# Fitting a minibinder to a Rieske protein

The surface covered by this binder is a patch of loops and nearby strands on a Rieske (2Fe-2S) protein from Planctomycetota. It combines nonpolar side chains with histidines and exposed backbone, offering both packing surfaces and hydrogen-bond partners.

Target sequence: MAAVNLIEATAVPTGQAAEVVANGRIFAVFNVDGQFRVIDGICPHAGGPLGKGMLRGNIVTCPWHGWQFNVESGHHCLNQRLCQKTYDSRVENNQVVIDLE

Starting minibinder, 93 residues: SLRRRRQYRIAKGLMAEAVSFVERWLRRFYKNPRDIYLDVFIVKEGKFVSVEVEARAKGMSTIRKRKLFEEVRRKFAGVRKEGVEVNLIMLPD

Structure prediction before any mutation:
């Protein structure tokens, strides 16, 4: 398990999302009222970029077909069987950090 | 409508090709058939009629998923002018 710096915390203002490519993976990083949430960044429908989606509260809307996910739980809002992997994050030295295997 | 019925006819004609394309792509990486799940269905999605290919493949990386999404879009881009699209859904492990 290794710590990975994803993005500067200040680069993602509250209510905003960002797409981050790291370690051969694509992440979506969200700032929800100062809490950073991190999920797999590729929408399971057609591959839409969740990190470029619109964030309102804990809900991101994919910009392509409007699928909505709770960024804290990773679950699709209408079909709970569809779930994005989530990553516990922390802020260290102005970096949003996750631990990867 | 006549337009909608035409869209469904075109979509039905694409189902086998869409599944085959995804299956062939996945088999490059997943040699055991039991590691791959595939299904296909047709839905209305706004102004489009969409062929939805559902797939699961064990341990597929996000970058590899993005590549497959891009390949499906590229392969079937030409049918969008008919109001039909082909979309991949990647199911979780």
């Amino acid at each position: 398990m290794a710590a990975v710096n994803l993005i500067e915390a200040t680069a993602v203002p509250t209510g905003q999302a960002a797409e981050v490519v790291a370690n051969g993976r694509i992440f979506a990083v969200f700032n929800v009222d100062g809490q950073f949430r991190v999920i797999d960044g590729i929408c399971p429908h057609a591959g839409g970029p969740l990190g470029k989606g619109m964030l309102r509260g804990n809900i991101v809307t994919c910009p392509w077909h409007g699928w909505q996910f709770n960024v804290e739980s990773g679950h699709h809002c209408l079909n709970q069987r569809l779930c994005q992997k989530t990553y516990d994050s922390r802020v260290e030295n102005n970096q949003v950090v996750i631990d990867l295997e | 409508s006549l337009r909608r019925r035409r869209q469904y006819r075109i979509a039905k004609g694409l189902m086998a090709e869409a599944v085959s394309f995804v299956e062939r792509w996945l088999r490059r990486f997943y040699k055991n058939p039991r590691d791959i799940y595939l299904d296909v269905f047709i839905v209305k999605e706004g102004k489009f009629v969409s062929v939805e290919v559902e797939a699961r493949a064990k341990g597929m990386s996000t970058i590899r998923k993005r590549k497959l999404f891009e390949e499906v879009r590229r392969k079937f881009a030409g049918v969008r002018k008919e109001g039909v699209e082909v979309n991949l859904i990647m199911l979780p492990d």

At the start, the binder's second helix lay across target residues including I26, I42 and P44. Its third strand made backbone hydrogen bonds to target P44 and A46, while its second strand reached target H45.

Nothing here was measured: the structures are predictions, and every outcome was computed from them. A script chose the mutations, and each variant was built on and compared with the working design, meaning the best one so far.

Variant 1. L88F enlarged a third-strand leucine whose backbone was hydrogen-bonded to that of target A46. The variant ranked worse. It could not be placed reliably on the target, so the reason is a guess: the ring may have crowded the binder's own packing and disturbed the strand.

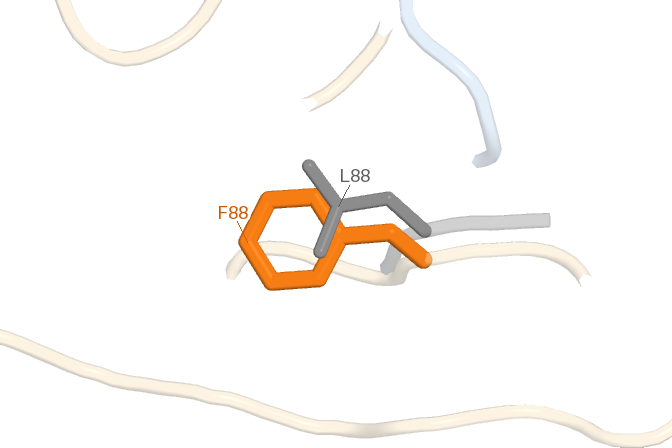
L88F, with the old side chain gray and the new one orange; target residues, blue in these close-ups, are too distant to appear here. These views use one predicted model apiece and draw its polar contacts as dashes; the discussion ignores those that don't recur across predictions.

Variant 2. F69W changed a second-helix phenylalanine that rested against target I42, P44, A46 and G47. This also ranked worse, and no dependable binding arrangement emerged. Tryptophan's double ring was probably too large for the space against this loop.

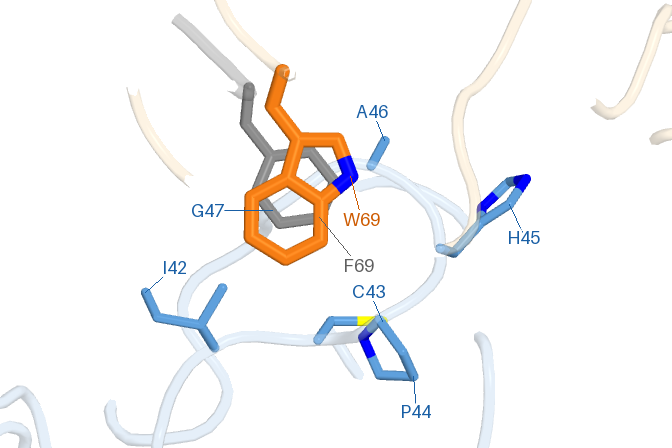
F69W beside the target loop from I42 to G47.

Variant 3. I63L/R73K/N87D altered three contact residues. On the second helix, I63 touched target G24 and I26, while R73 hydrogen-bonded to the target's A46 backbone and leaned on W64. On the third strand, N87 touched target H45 and A46. The ranking was about the same, and the mutations were dropped. L63 kept the old contacts, K73 and D87 only grazed the target, and binder I89 gained contact with target P44, perhaps offsetting the losses.

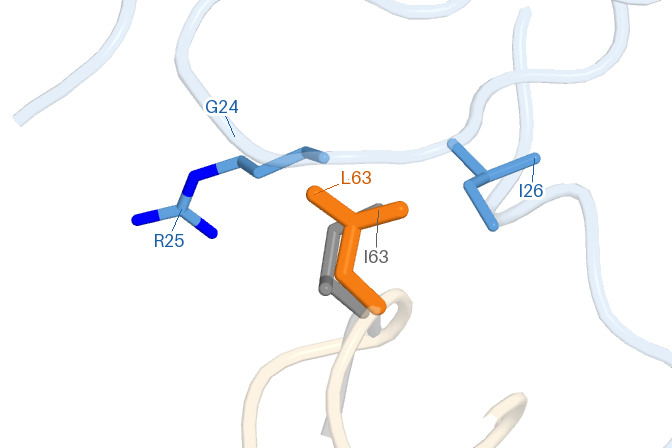
I63L with target G24, R25 and I26.

Variant 4. E85V replaced a third-strand glutamate that just brushed target H65. The ranking hardly moved, so the starting design stayed. Valine made no lasting target contact, and binder N87 lost its packing against target A46, suggesting that neither contact mattered much at this stage.

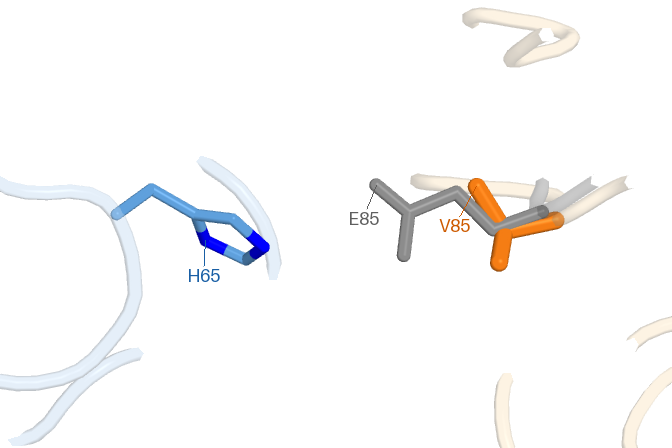
E85V near target H65.

Variant 5. E45Q/E85Y/L88F combined mutations on the first and third strands. Binder E45 had lightly touched target H45 and H65, E85 had grazed H65, and L88 had paired with the A46 backbone. The combination ranked worse and gave no trustworthy complex. L88F had done likewise alone and could account for this, leaving the other two mutations unjudged.

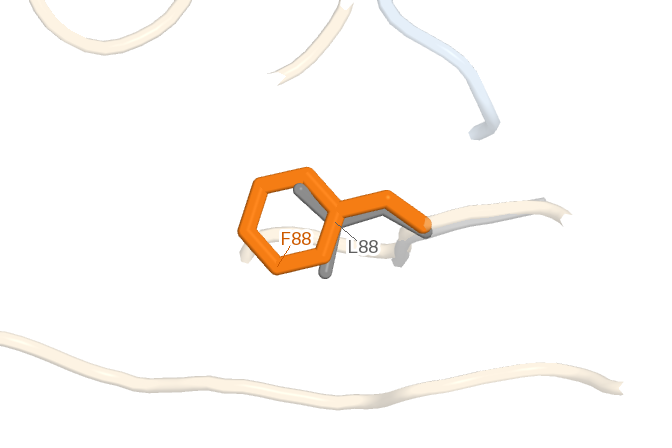
The L88F mutation of this variant, with no target residue near enough to draw.

Variant 6. E52Q removed the charge from a second-strand glutamate that hydrogen-bonded to target H45. It ranked roughly level with the working design and was not kept. Q52 only skimmed H45, and binder N87 lost its packing on target A46. However, binder E45 formed a hydrogen bond to H45, which may have compensated.

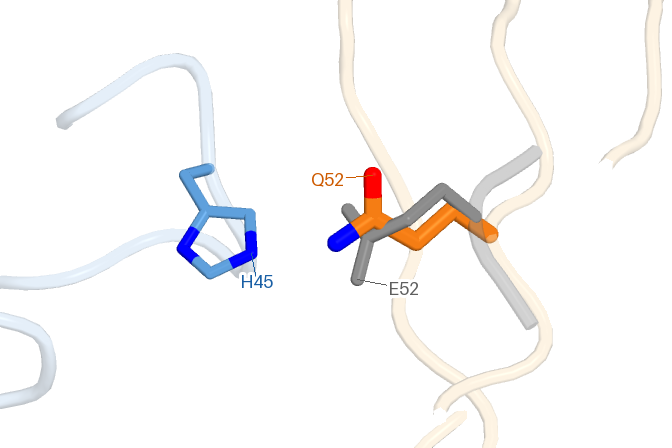
E52Q next to target H45.

Variant 7. R66Y replaced a second-helix arginine that formed a salt bridge with target E19 and lay against I26 and I42. It ranked far better and became the working design. Tyrosine packed against target R25, I26 and I42 and hydrogen-bonded to the I26 backbone. The salt bridge disappeared, as did binder I63's contacts with target G24 and I26. A rigid ring with a polar tip probably suited this nonpolar patch and its exposed backbone better than a flexible, charged chain.

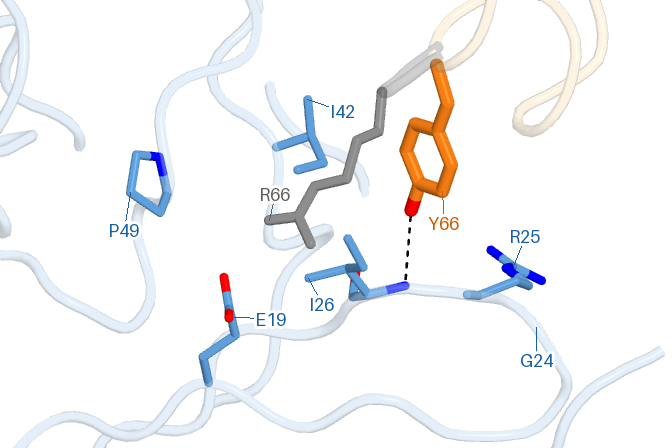
R66Y among target E19, G24, R25, I26, I42 and P49.

Variant 8. E52H put histidine in place of the glutamate that both hydrogen-bonded to and rested against target H45. The result ranked far worse, with no reliable placement on the target. Since glutamine had been tolerated in the starting design, the ring's shape and different hydrogen-bond geometry seem likelier causes than lost charge alone.

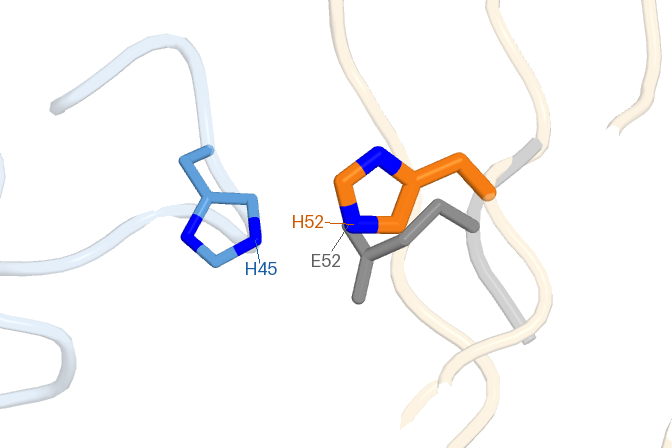
E52H alongside target H45.

Variant 9. R73V/L88Y/L91I changed the helix arginine touching target A46 and W64, the strand leucine paired with A46, and a loop leucine that grazed target L82. Together they ranked far worse, and the binder's position became uncertain. Valine cannot replace arginine's side-chain hydrogen bond, and tyrosine again put a ring at position 88, but no single mutation can be blamed.

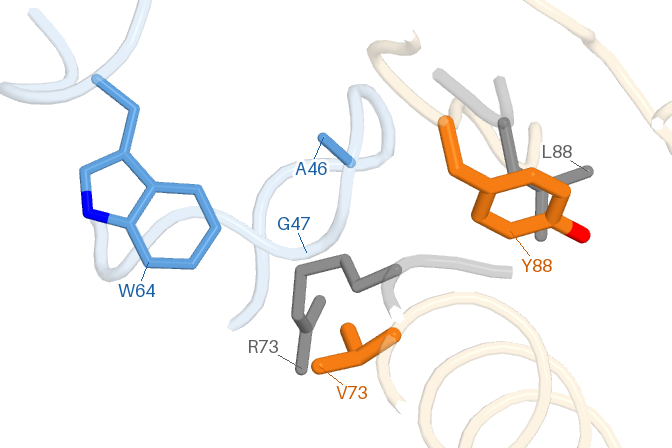
L88Y and R73V laid onto the earlier design's pose, with target A46, G47 and W64.

Variant 10. F69V shrank the helix residue covering target I42, P44, A46 and G47. The variant ranked far worse and yielded no convincing complex. Valine was probably too short to cover the loop, and it is also less suited to helices. With the tryptophan result, this pointed to a narrow size preference.

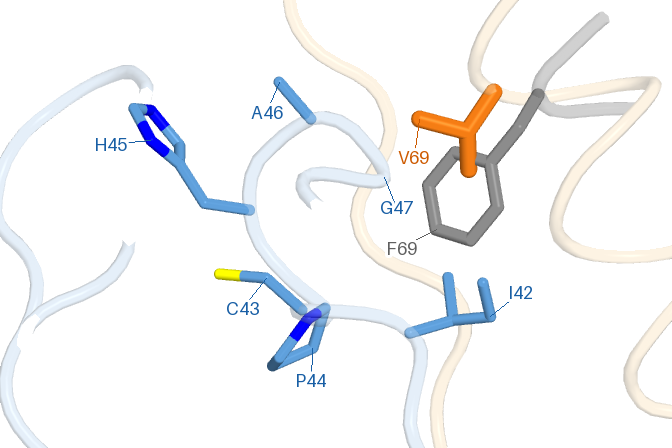
F69V facing target residues I42 through G47.

Variant 11. F69Y added a hydroxyl to the same phenylalanine, which lay over the target loop around P44. It ranked worse, even though tyrosine kept the packing partners and added a hydrogen bond to the P44 backbone. The contacts do not explain the decline. Possibly the new bond did not repay the cost of taking a hydroxyl out of water.

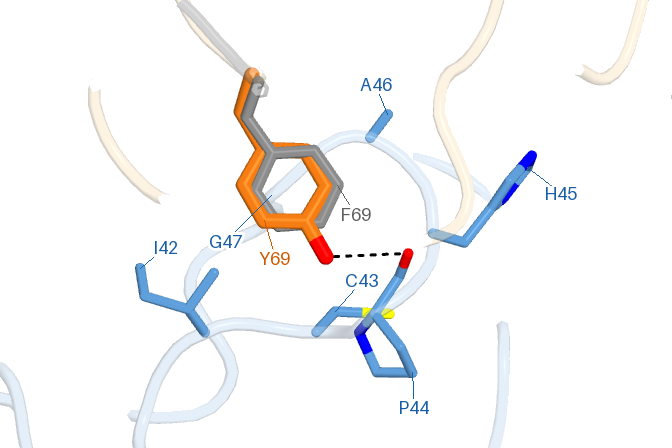
F69Y with target I42, C43, P44, H45, A46 and G47.

Variant 12. P92V replaced a loop proline near the binder's end that rested on target L82. This ranked far worse. Valine touched target C83 instead, so losing proline's rigidity may have let the tail shift to a less favorable position.

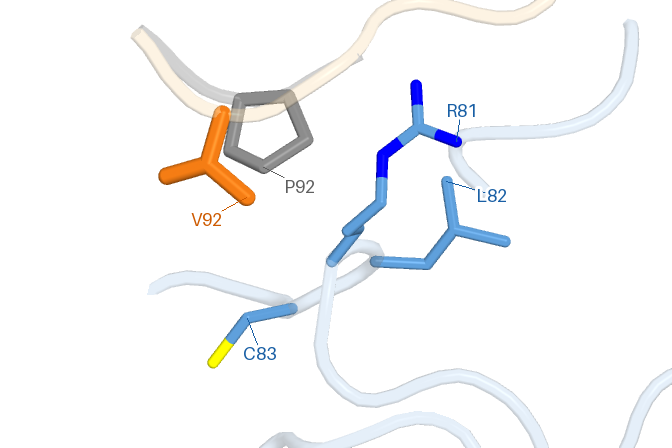
P92V near target R81, L82 and C83.

Variant 13. V43A/E45Q/E71D changed two first-strand residues and one on the second helix. Binder V43 and E71 had no consistent target contact, while E45 grazed target H45 and H65. The variant ranked better, and all three mutations were carried forward. Q45 now packed against H65, and binder K65 gained a salt bridge with target D40, while A43 and D71 stayed out of steady contact. Neutral glutamine may sit more comfortably against the histidine, but its contribution was never isolated.

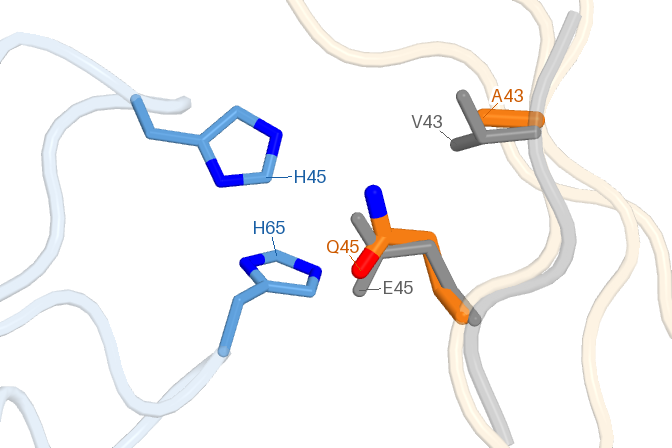
E45Q and V43A with target H45 and H65.

Variant 14. V40S put a small polar residue at a first-strand position with no regular target contact. It ranked better and joined the working design. Serine made no steady contact either, so the contacts offer no explanation, though an effect within the binder's fold is possible.

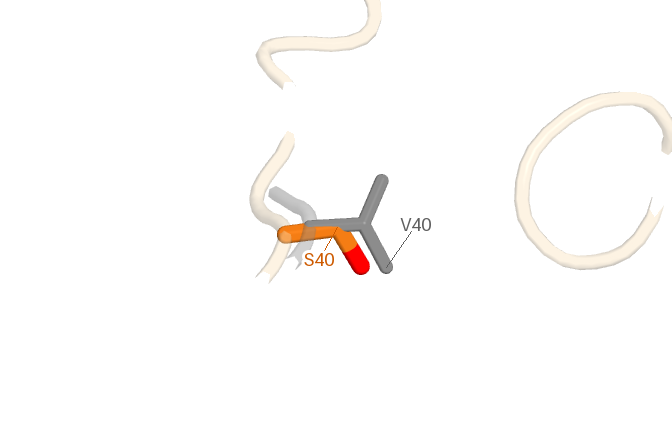
V40S, with no target residue within drawing distance.

Variant 15. L88I swapped the leucine paired with target A46 for its isomer. Isoleucine ranked worse, although the backbone hydrogen bond survived. Taken with the phenylalanine result, this suggests that leucine's particular shape helped seat the strand within the binder.

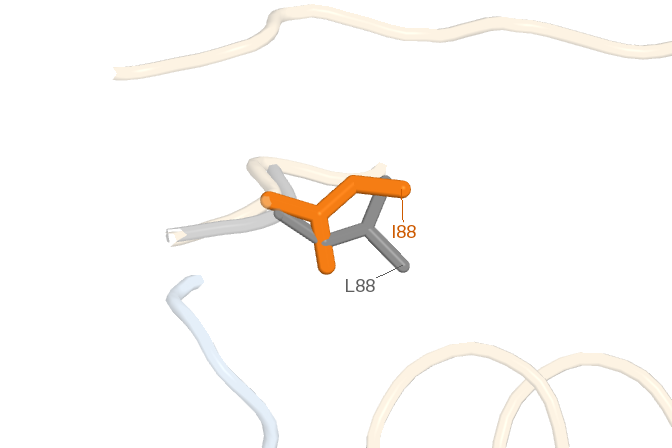
L88I, with no target residue close enough to show.

Variant 16. M90R introduced a charge at the third-strand methionine whose backbone bonded to that of target P44. The variant ranked far worse. That bond remained, so the cause is unclear, but arginine may have been a poor neighbor for the nonpolar surface around target I42 and P44.

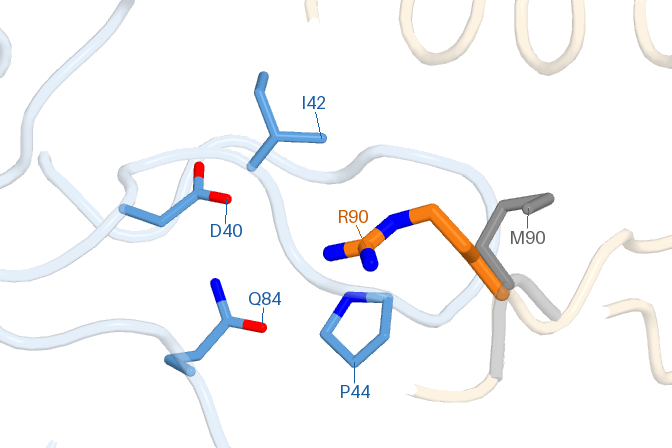
M90R beside target D40, I42, P44 and Q84.

The best design overall was variant 14, carrying V40S/V43A/E45Q/R66Y/E71D. It ranked far better than the start, and its interface was predicted with confidence.

Final sequence: SLRRRRQYRIAKGLMAEAVSFVERWLRRFYKNPRDIYLDSFIAKQGKFVSVEVEARAKGMSTIRKYKLFEDVRRKFAGVRKEGVEVNLIMLPD

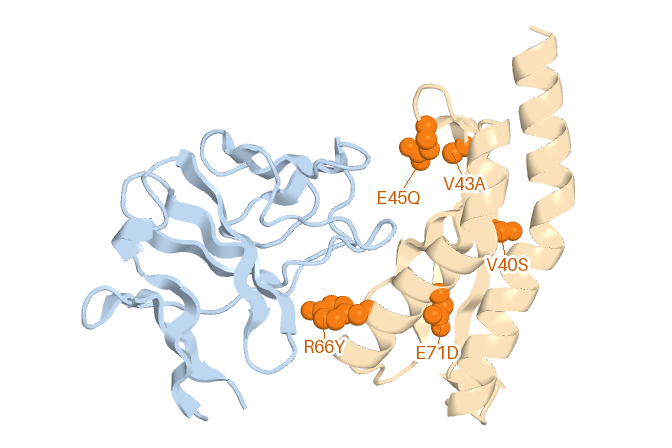
The final complex, with the target pale blue, the binder pale orange and side chains that differ from the start as orange spheres.

For this target, the predictions favored a strand and a helix gripping the loop around P44. On the binder's strand, L88 and M90 made backbone hydrogen bonds to target A46 and P44, while nonpolar I89 packed against H45 and W67. On the helix, phenylalanine at position 69 covered the loop, and tyrosine at 66, the clearest single gain, combined packing with a hydrogen bond to the target's I26 backbone.

Polar side chains surrounded these contacts. Binder E52 and N87 hydrogen-bonded to target H45, while binder Q45 and E85 met target H65. Long, positively charged residues also took part, with binder K65 reaching target D40 and binder R73 reaching target A46 and W64.

The predictions disfavored a larger, smaller or more polar replacement for binder F69, as well as histidine at 52, arginine at 90, valine in place of P92, and phenylalanine or isoleucine at 88. Keeping or adding a hydrogen bond did not ensure better predicted binding, and the choice of side chain mattered even where the contact ran through the backbone.